# Fitting a minibinder to a methyltransferase strand edge

An exposed strand poses a double chemical problem: its backbone needs hydrogen-bond partners, while the nonpolar side chains around it need cover. On this target, a SAM-dependent methyltransferase from Actinomycetes, charged residues also border the site.

Target sequence: MVRPGGLVVAATINRFAGLHDTMRSGAYFEPANRLATSACVADGILRPASEQNLFTTAYFHLPAEVPVEFAAAGLEPRGQYGLEGAAWLLGVEERLDDPEQRALVLAALRAAESEPSLLGVSGHLLTSGTR

Starting 90-residue minibinder: MDIIDAIKDALREYYLAGKEPIVEYKGKEYPLYVYDHDDFGDYFLALVDEDDNILAAVEVPGDELKELLSDPEKLDEFLEKYAEKFLENN

Binder strand 3 pairs with target L7, V9 and A11. Helix 1 covers the patch around target L83, while helices 2 and 3 lie near target F70 and A73. All structures and binding effects here come from computation, not experiment. Each design adds replacements to the best binder so far, called the working design.

## The flanking helices

Design 1 is L11P+D49T+L68F. Binder L11 rests on target L83, while D49 and L68 only graze the target. It scores far below the start. P11 still meets target L83, but proline lacks a backbone NH and probably disturbs helix 1.

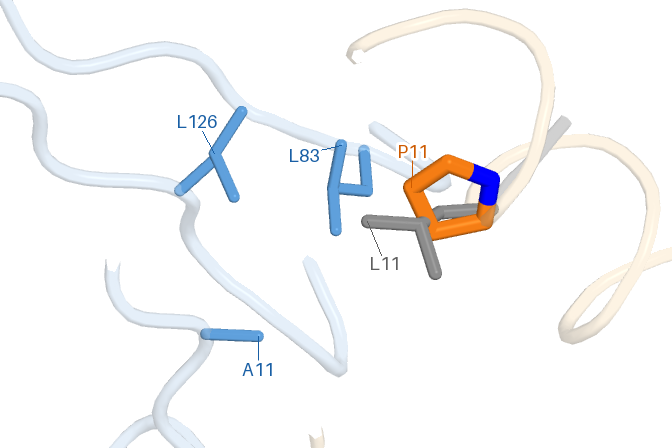
L11P beside target A11, L83 and L126, with the old side chain gray, the new one orange and the target blue. Only one of the repeated predictions is pictured each time, with dashes for its possible hydrogen bonds; the discussion ignores those that don't recur across predictions.

Design 2, L45D+L69Y+P72F, changes the residues covering target A10, E69, F70 and A73. The modelled interaction gets much weaker. D45 and Y69 shift to target V8, F72 reaches target R131, and binder V48 loses its backbone hydrogen bond. Added charge and bulk may displace the strand.

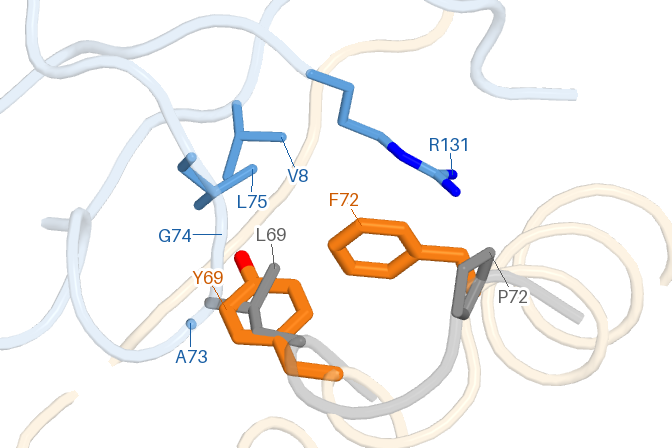
L69Y+P72F near target V8, A73, L75 and R131, with the old binder overlaid on the new pose.

Design 3 makes Y15F+D63E+S70N. Binder Y15 lies against target L83, E84 and H124; the other two are peripheral. It scores above the start and becomes the working design. F15 keeps the same neighbours, so shedding a hydroxyl may make the ring easier to bury, though no replacement is tested alone.

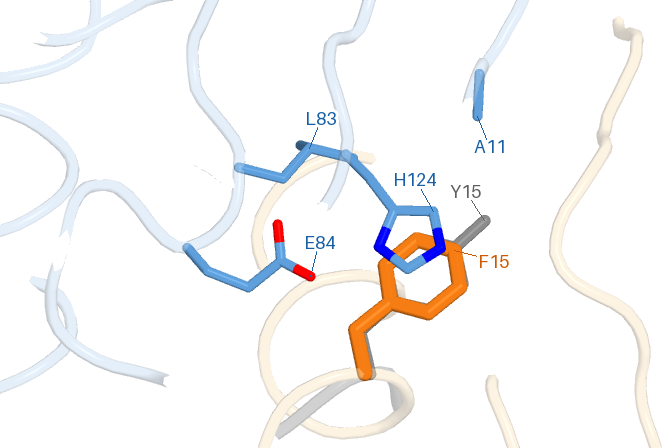
Y15F among target A11, L83, E84 and H124.

Design 4, F15L+L69Q, replaces that ring and the leucine on target E69 and F70. The pair is predicted to destabilize the complex greatly, and no reliable binding arrangement emerges. Reduced nonpolar coverage on both flanks is a plausible cause.

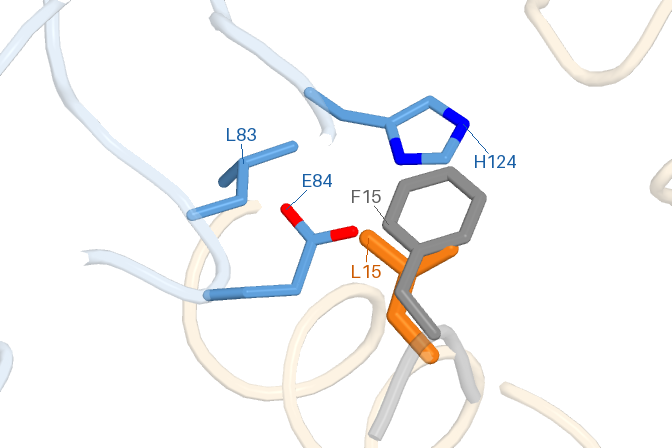
F15L with target L83, E84 and H124.

In design 5, F15Y+D42H+D71I, the hydroxyl returns, marginal D71 changes, and histidine replaces an aspartate that touches target I13 and hydrogen-bonds to target H124. It scores below the working design. Y15 adds contact with target A11, while H42 holds target H124 only through a backbone hydrogen bond. Either the hydroxyl or the altered loop could be responsible.

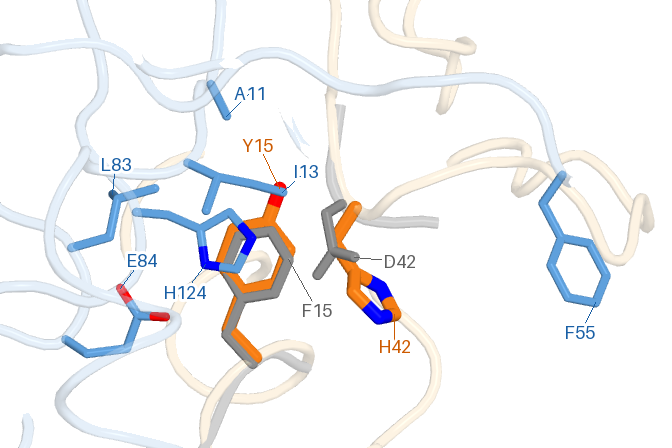
F15Y+D42H around target A11, I13, L83 and H124.

Design 6 combines K19Y+A46V+N70H. Binder K19 sits near the like charge of target R102, A46 pairs with target V9, and N70 skims the surface. The modelled interaction weakens sharply, leaving the binder's placement uncertain. Valine might crowd the paired strand, but no contacts are available to confirm this.

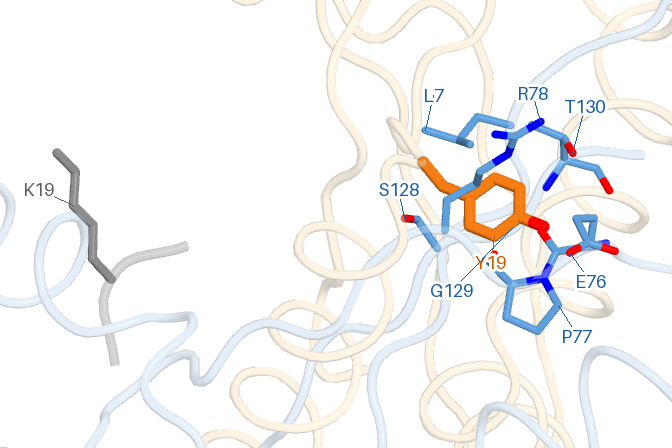
K19Y overlaid on the earlier design's pose, with target L7, E76, R78 and S128.

Design 7, L11F+L69I, alters leucines on target L83 and on target E69 and F70. It scores far below the working design. F11 additionally reaches target A11 and L126, and I69 trades target E69 for A73. Both remain nonpolar, which suggests that shape matters too.

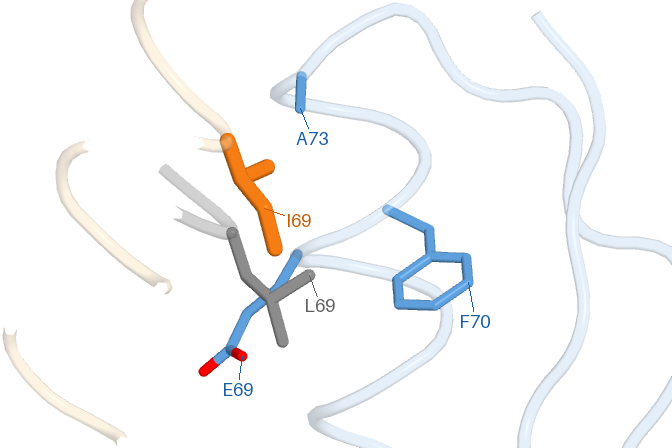
L69I against target E69, F70 and A73.

## The paired strand and its surroundings

Design 8 is L47H+K66L. Binder L47 touches target G6 and R131; K66 lies on target Y59 and forms a salt bridge with target E69. The replacements are predicted to stabilize the complex, and both carry forward. H47 contacts target P4, V8 and R131 and hydrogen-bonds to the backbone of target G5. L66 keeps target Y59 without the bridge. Histidine's polar ring may suit this loop, although either replacement could contribute.

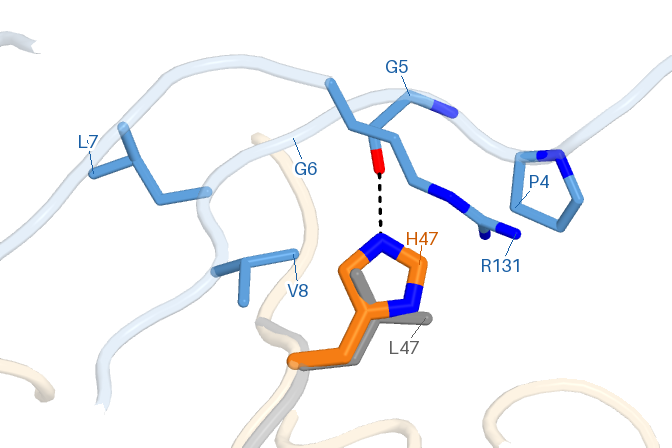
L47H beside target P4, G5, V8 and R131.

Design 9, L66V+P72S, changes the side chains on target Y59 and A73. It scores about level with the working design, which stays in place. Both contacts persist, suggesting that these modest side chains are enough here.

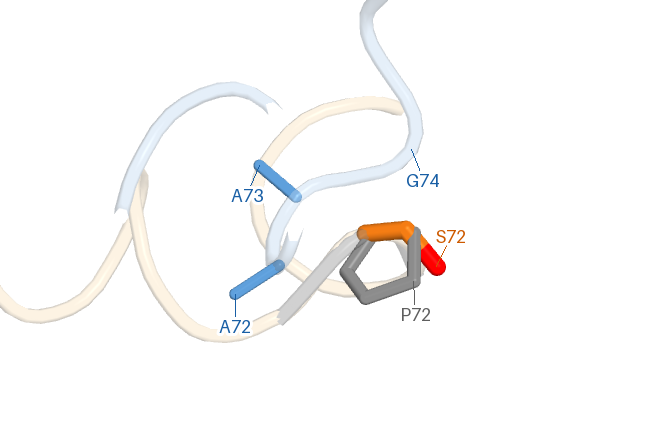
P72S near target A72, A73 and G74.

Design 10 makes Y43S+H47S. Binder Y43 covers target T12, I13 and A58 and bonds to the backbone of target Y59, while H47 holds the target's G5 loop. The modelled interaction gets weaker. Both serines make only glancing contact, probably being too short to reach the former hydrogen-bond partners.

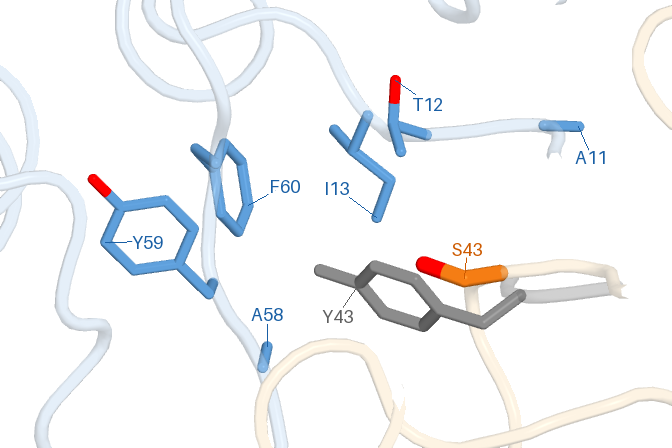
Y43S with target T12, I13, A58 and Y59.

## The contact face of helix 1

Design 11 is K8H+E63D+L66Y. Binder K8 stretches across target Y81, L83 and L126 to a salt bridge with target E113; E63 is peripheral, and L66 meets target Y59. The result scores far below the working design. H8 keeps its neighbours but exchanges the bridge for a hydrogen bond, and Y66 stays on target Y59. The lost charge pairing is a likely contributor.

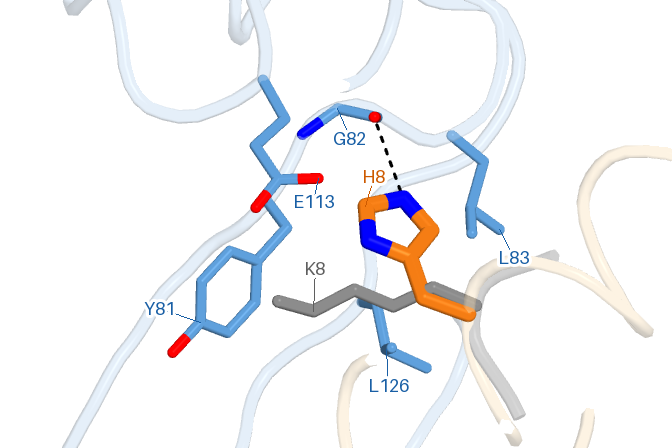
K8H among target Y81, L83, E113 and L126.

Design 12, K8R+F15A+F44L, changes that lysine, the ring on target L83, and the strand residue paired with target A11. Strong destabilization is predicted, with no dependable docked structure. Arginine preserves the charge, so its different shape or the removal of two rings may be at fault.

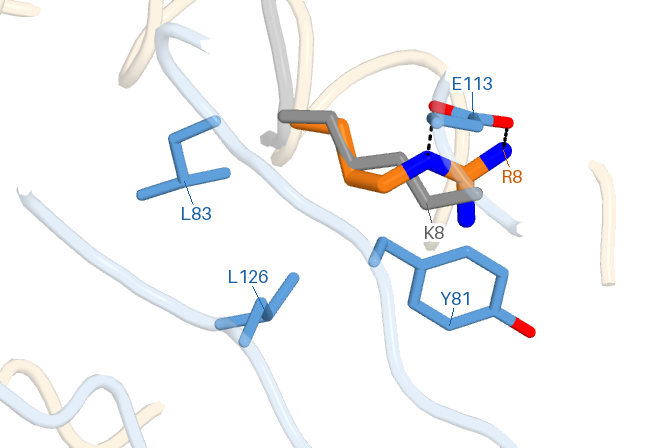
K8R with target Y81, L83, E113 and L126.

Design 13 makes D9A+R12Y+F15W. Binder D9 pairs with target R110, R12 bonds to target E113 and the backbone of target G82 and L83, and F15 covers target L83, E84 and H124. The modelled interaction becomes much weaker. Y12 and W15 still touch target L83, but the salt bridges and hydrogen bonds of D9 and R12 vanish. Aromatic bulk apparently cannot compensate.

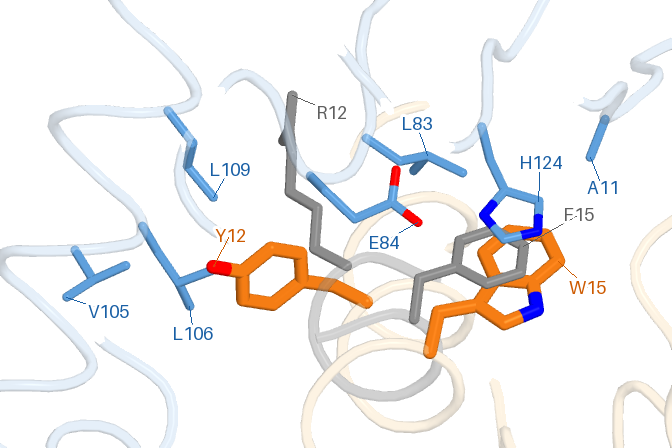
R12Y+F15W around target L83, E84, L106, L109 and H124.

In design 14, I4V+L55I, the original I4 sits on target L7 and L55 brushes target P4. This pair scores below the working design. V4 scarcely reaches the target and I55 makes no lasting contact, so looser nonpolar packing may explain the drop.

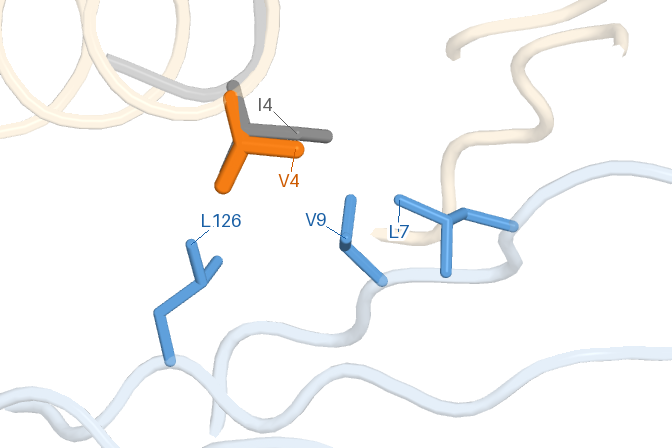
I4V near target L7, V9 and L126.

## The ends of strand 3

Design 15, F44Y+H47I, replaces the ring on target A11 and the histidine bonded to target G5. It is predicted to destabilize the complex severely. Y44 keeps its backbone pairing but loses its packing, and I47 merely grazes target L7. Both ends of the strand probably lose support.

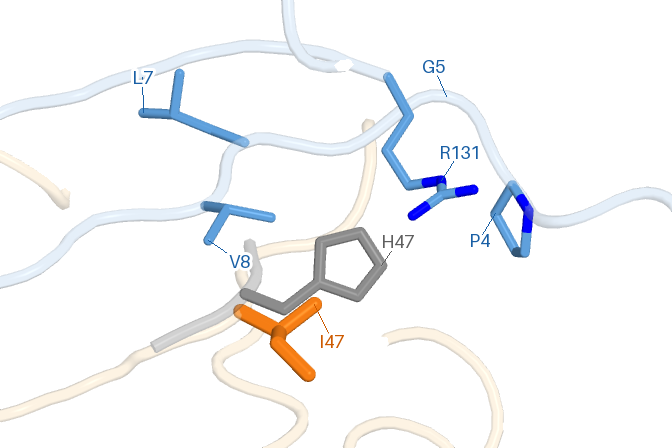
H47I beside target P4, G5, L7, V8 and R131.

Design 16, A17G+H47L+L66K, trims the alanine on target L96 and restores the original residues by target G5 and Y59. The modelled interaction weakens. K66 regains its bridge to target E69, but L47 retains only target R131, and G17 nearly loses target L96. The missing histidine bond and glycine's flexibility may both count.

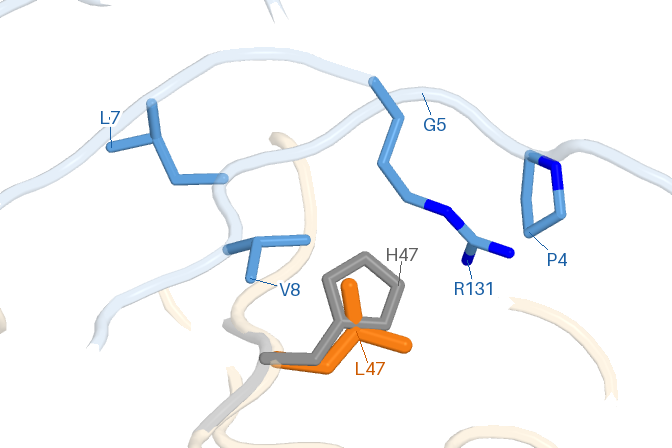
H47L with target P4, G5, V8 and R131.

## Helices and loops around the rim

Design 17 combines K8P+L65F+L75I. Binder K8 bridges to target E113, L65 skims target A11 and T12, and binder L75 meets the target's own L75. It scores far below the working design and cannot be placed reliably. Proline removes a charge and probably distorts helix 1, though its effect is not isolated.

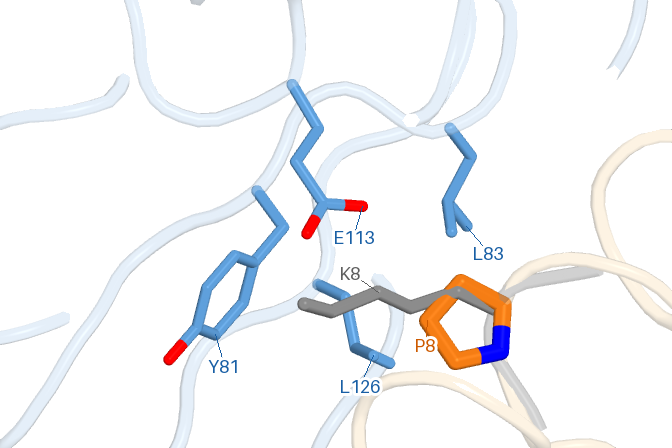
K8P with target Y81, L83, E113 and L126.

Design 18, D42F+P72F+L75I, changes the partners of target H124, A73 and L75, respectively. The modelled interaction gets far weaker. F42 only brushes target A11 and T12, and neither F72 nor I75 holds a steady contact. The bulky rings may shift the binder.

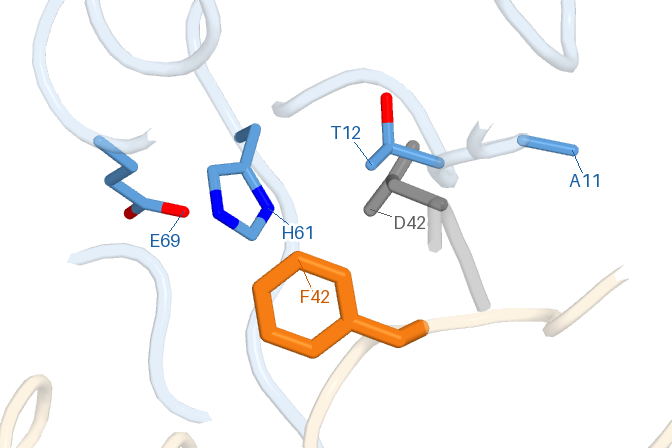
D42F near target A11, T12, H61 and E69, with the old binder overlaid on the new pose.

Design 19 is I4Q+E13D+P72N. Binder I4 touches target L7, E13 lies along target R102 and L106, and P72 meets target A73. A large destabilization is predicted. Q4 gains hydrogen bonds to target Y81 and S128, D13 keeps the salt bridge to target R102 but loses its packing, and N72 stays on target A73. The new bonds may not repay the cost of stripping water from glutamine.

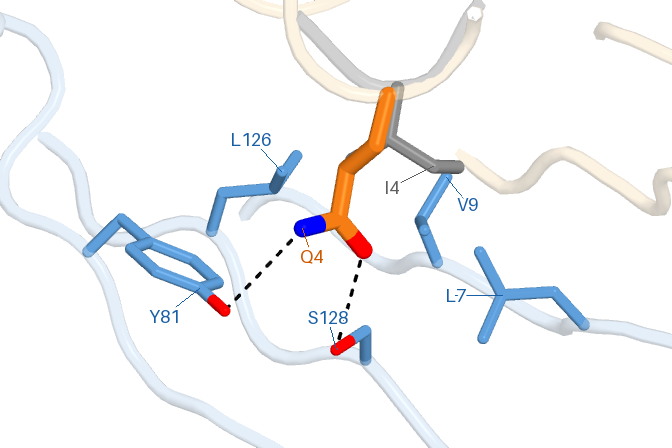
I4Q among target L7, Y81 and S128.

## The whole interface

The best binder is design 8, carrying Y15F+L47H+D63E+K66L+S70N. It scores far above the start, and its interface is predicted with confidence.

Final sequence: MDIIDAIKDALREYFLAGKEPIVEYKGKEYPLYVYDHDDFGDYFLAHVDEDDNILAAVEVPGEELLELLNDPEKLDEFLEKYAEKFLENN

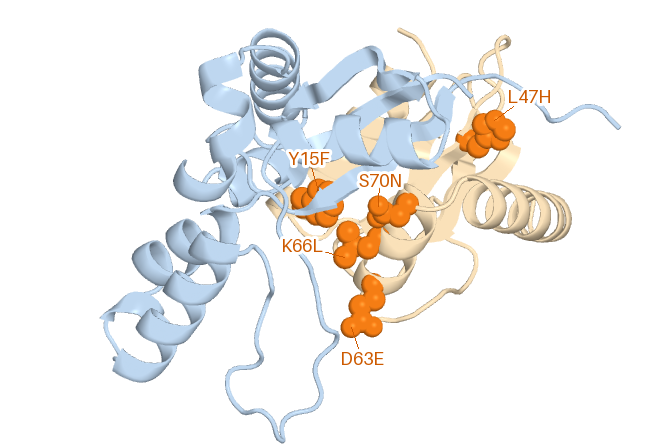
The final complex, with the target pale blue, the binder pale orange and the side chains changed from the start as orange spheres.

The predictions favor a binder strand paired through F44, A46 and V48, with Y43 and H47 supplying rings that both pack and hydrogen-bond to target backbone, and D42 bonding to target H124. On helix 1, they favor nonpolar I4, L11 and F15 alongside long, positive K8 and R12, which cover target L83 and pair with target E113. On the other flank, binder L69 is best retained, while positions 66 and 72 tolerate valine and serine.

Because replacements come in groups, individual preferences remain inferences. With that caution, the predictions argue against proline in helix 1, charge at binder position 45, smaller side chains in place of the interface rings, and added aromatic bulk at positions 11, 42 and 72.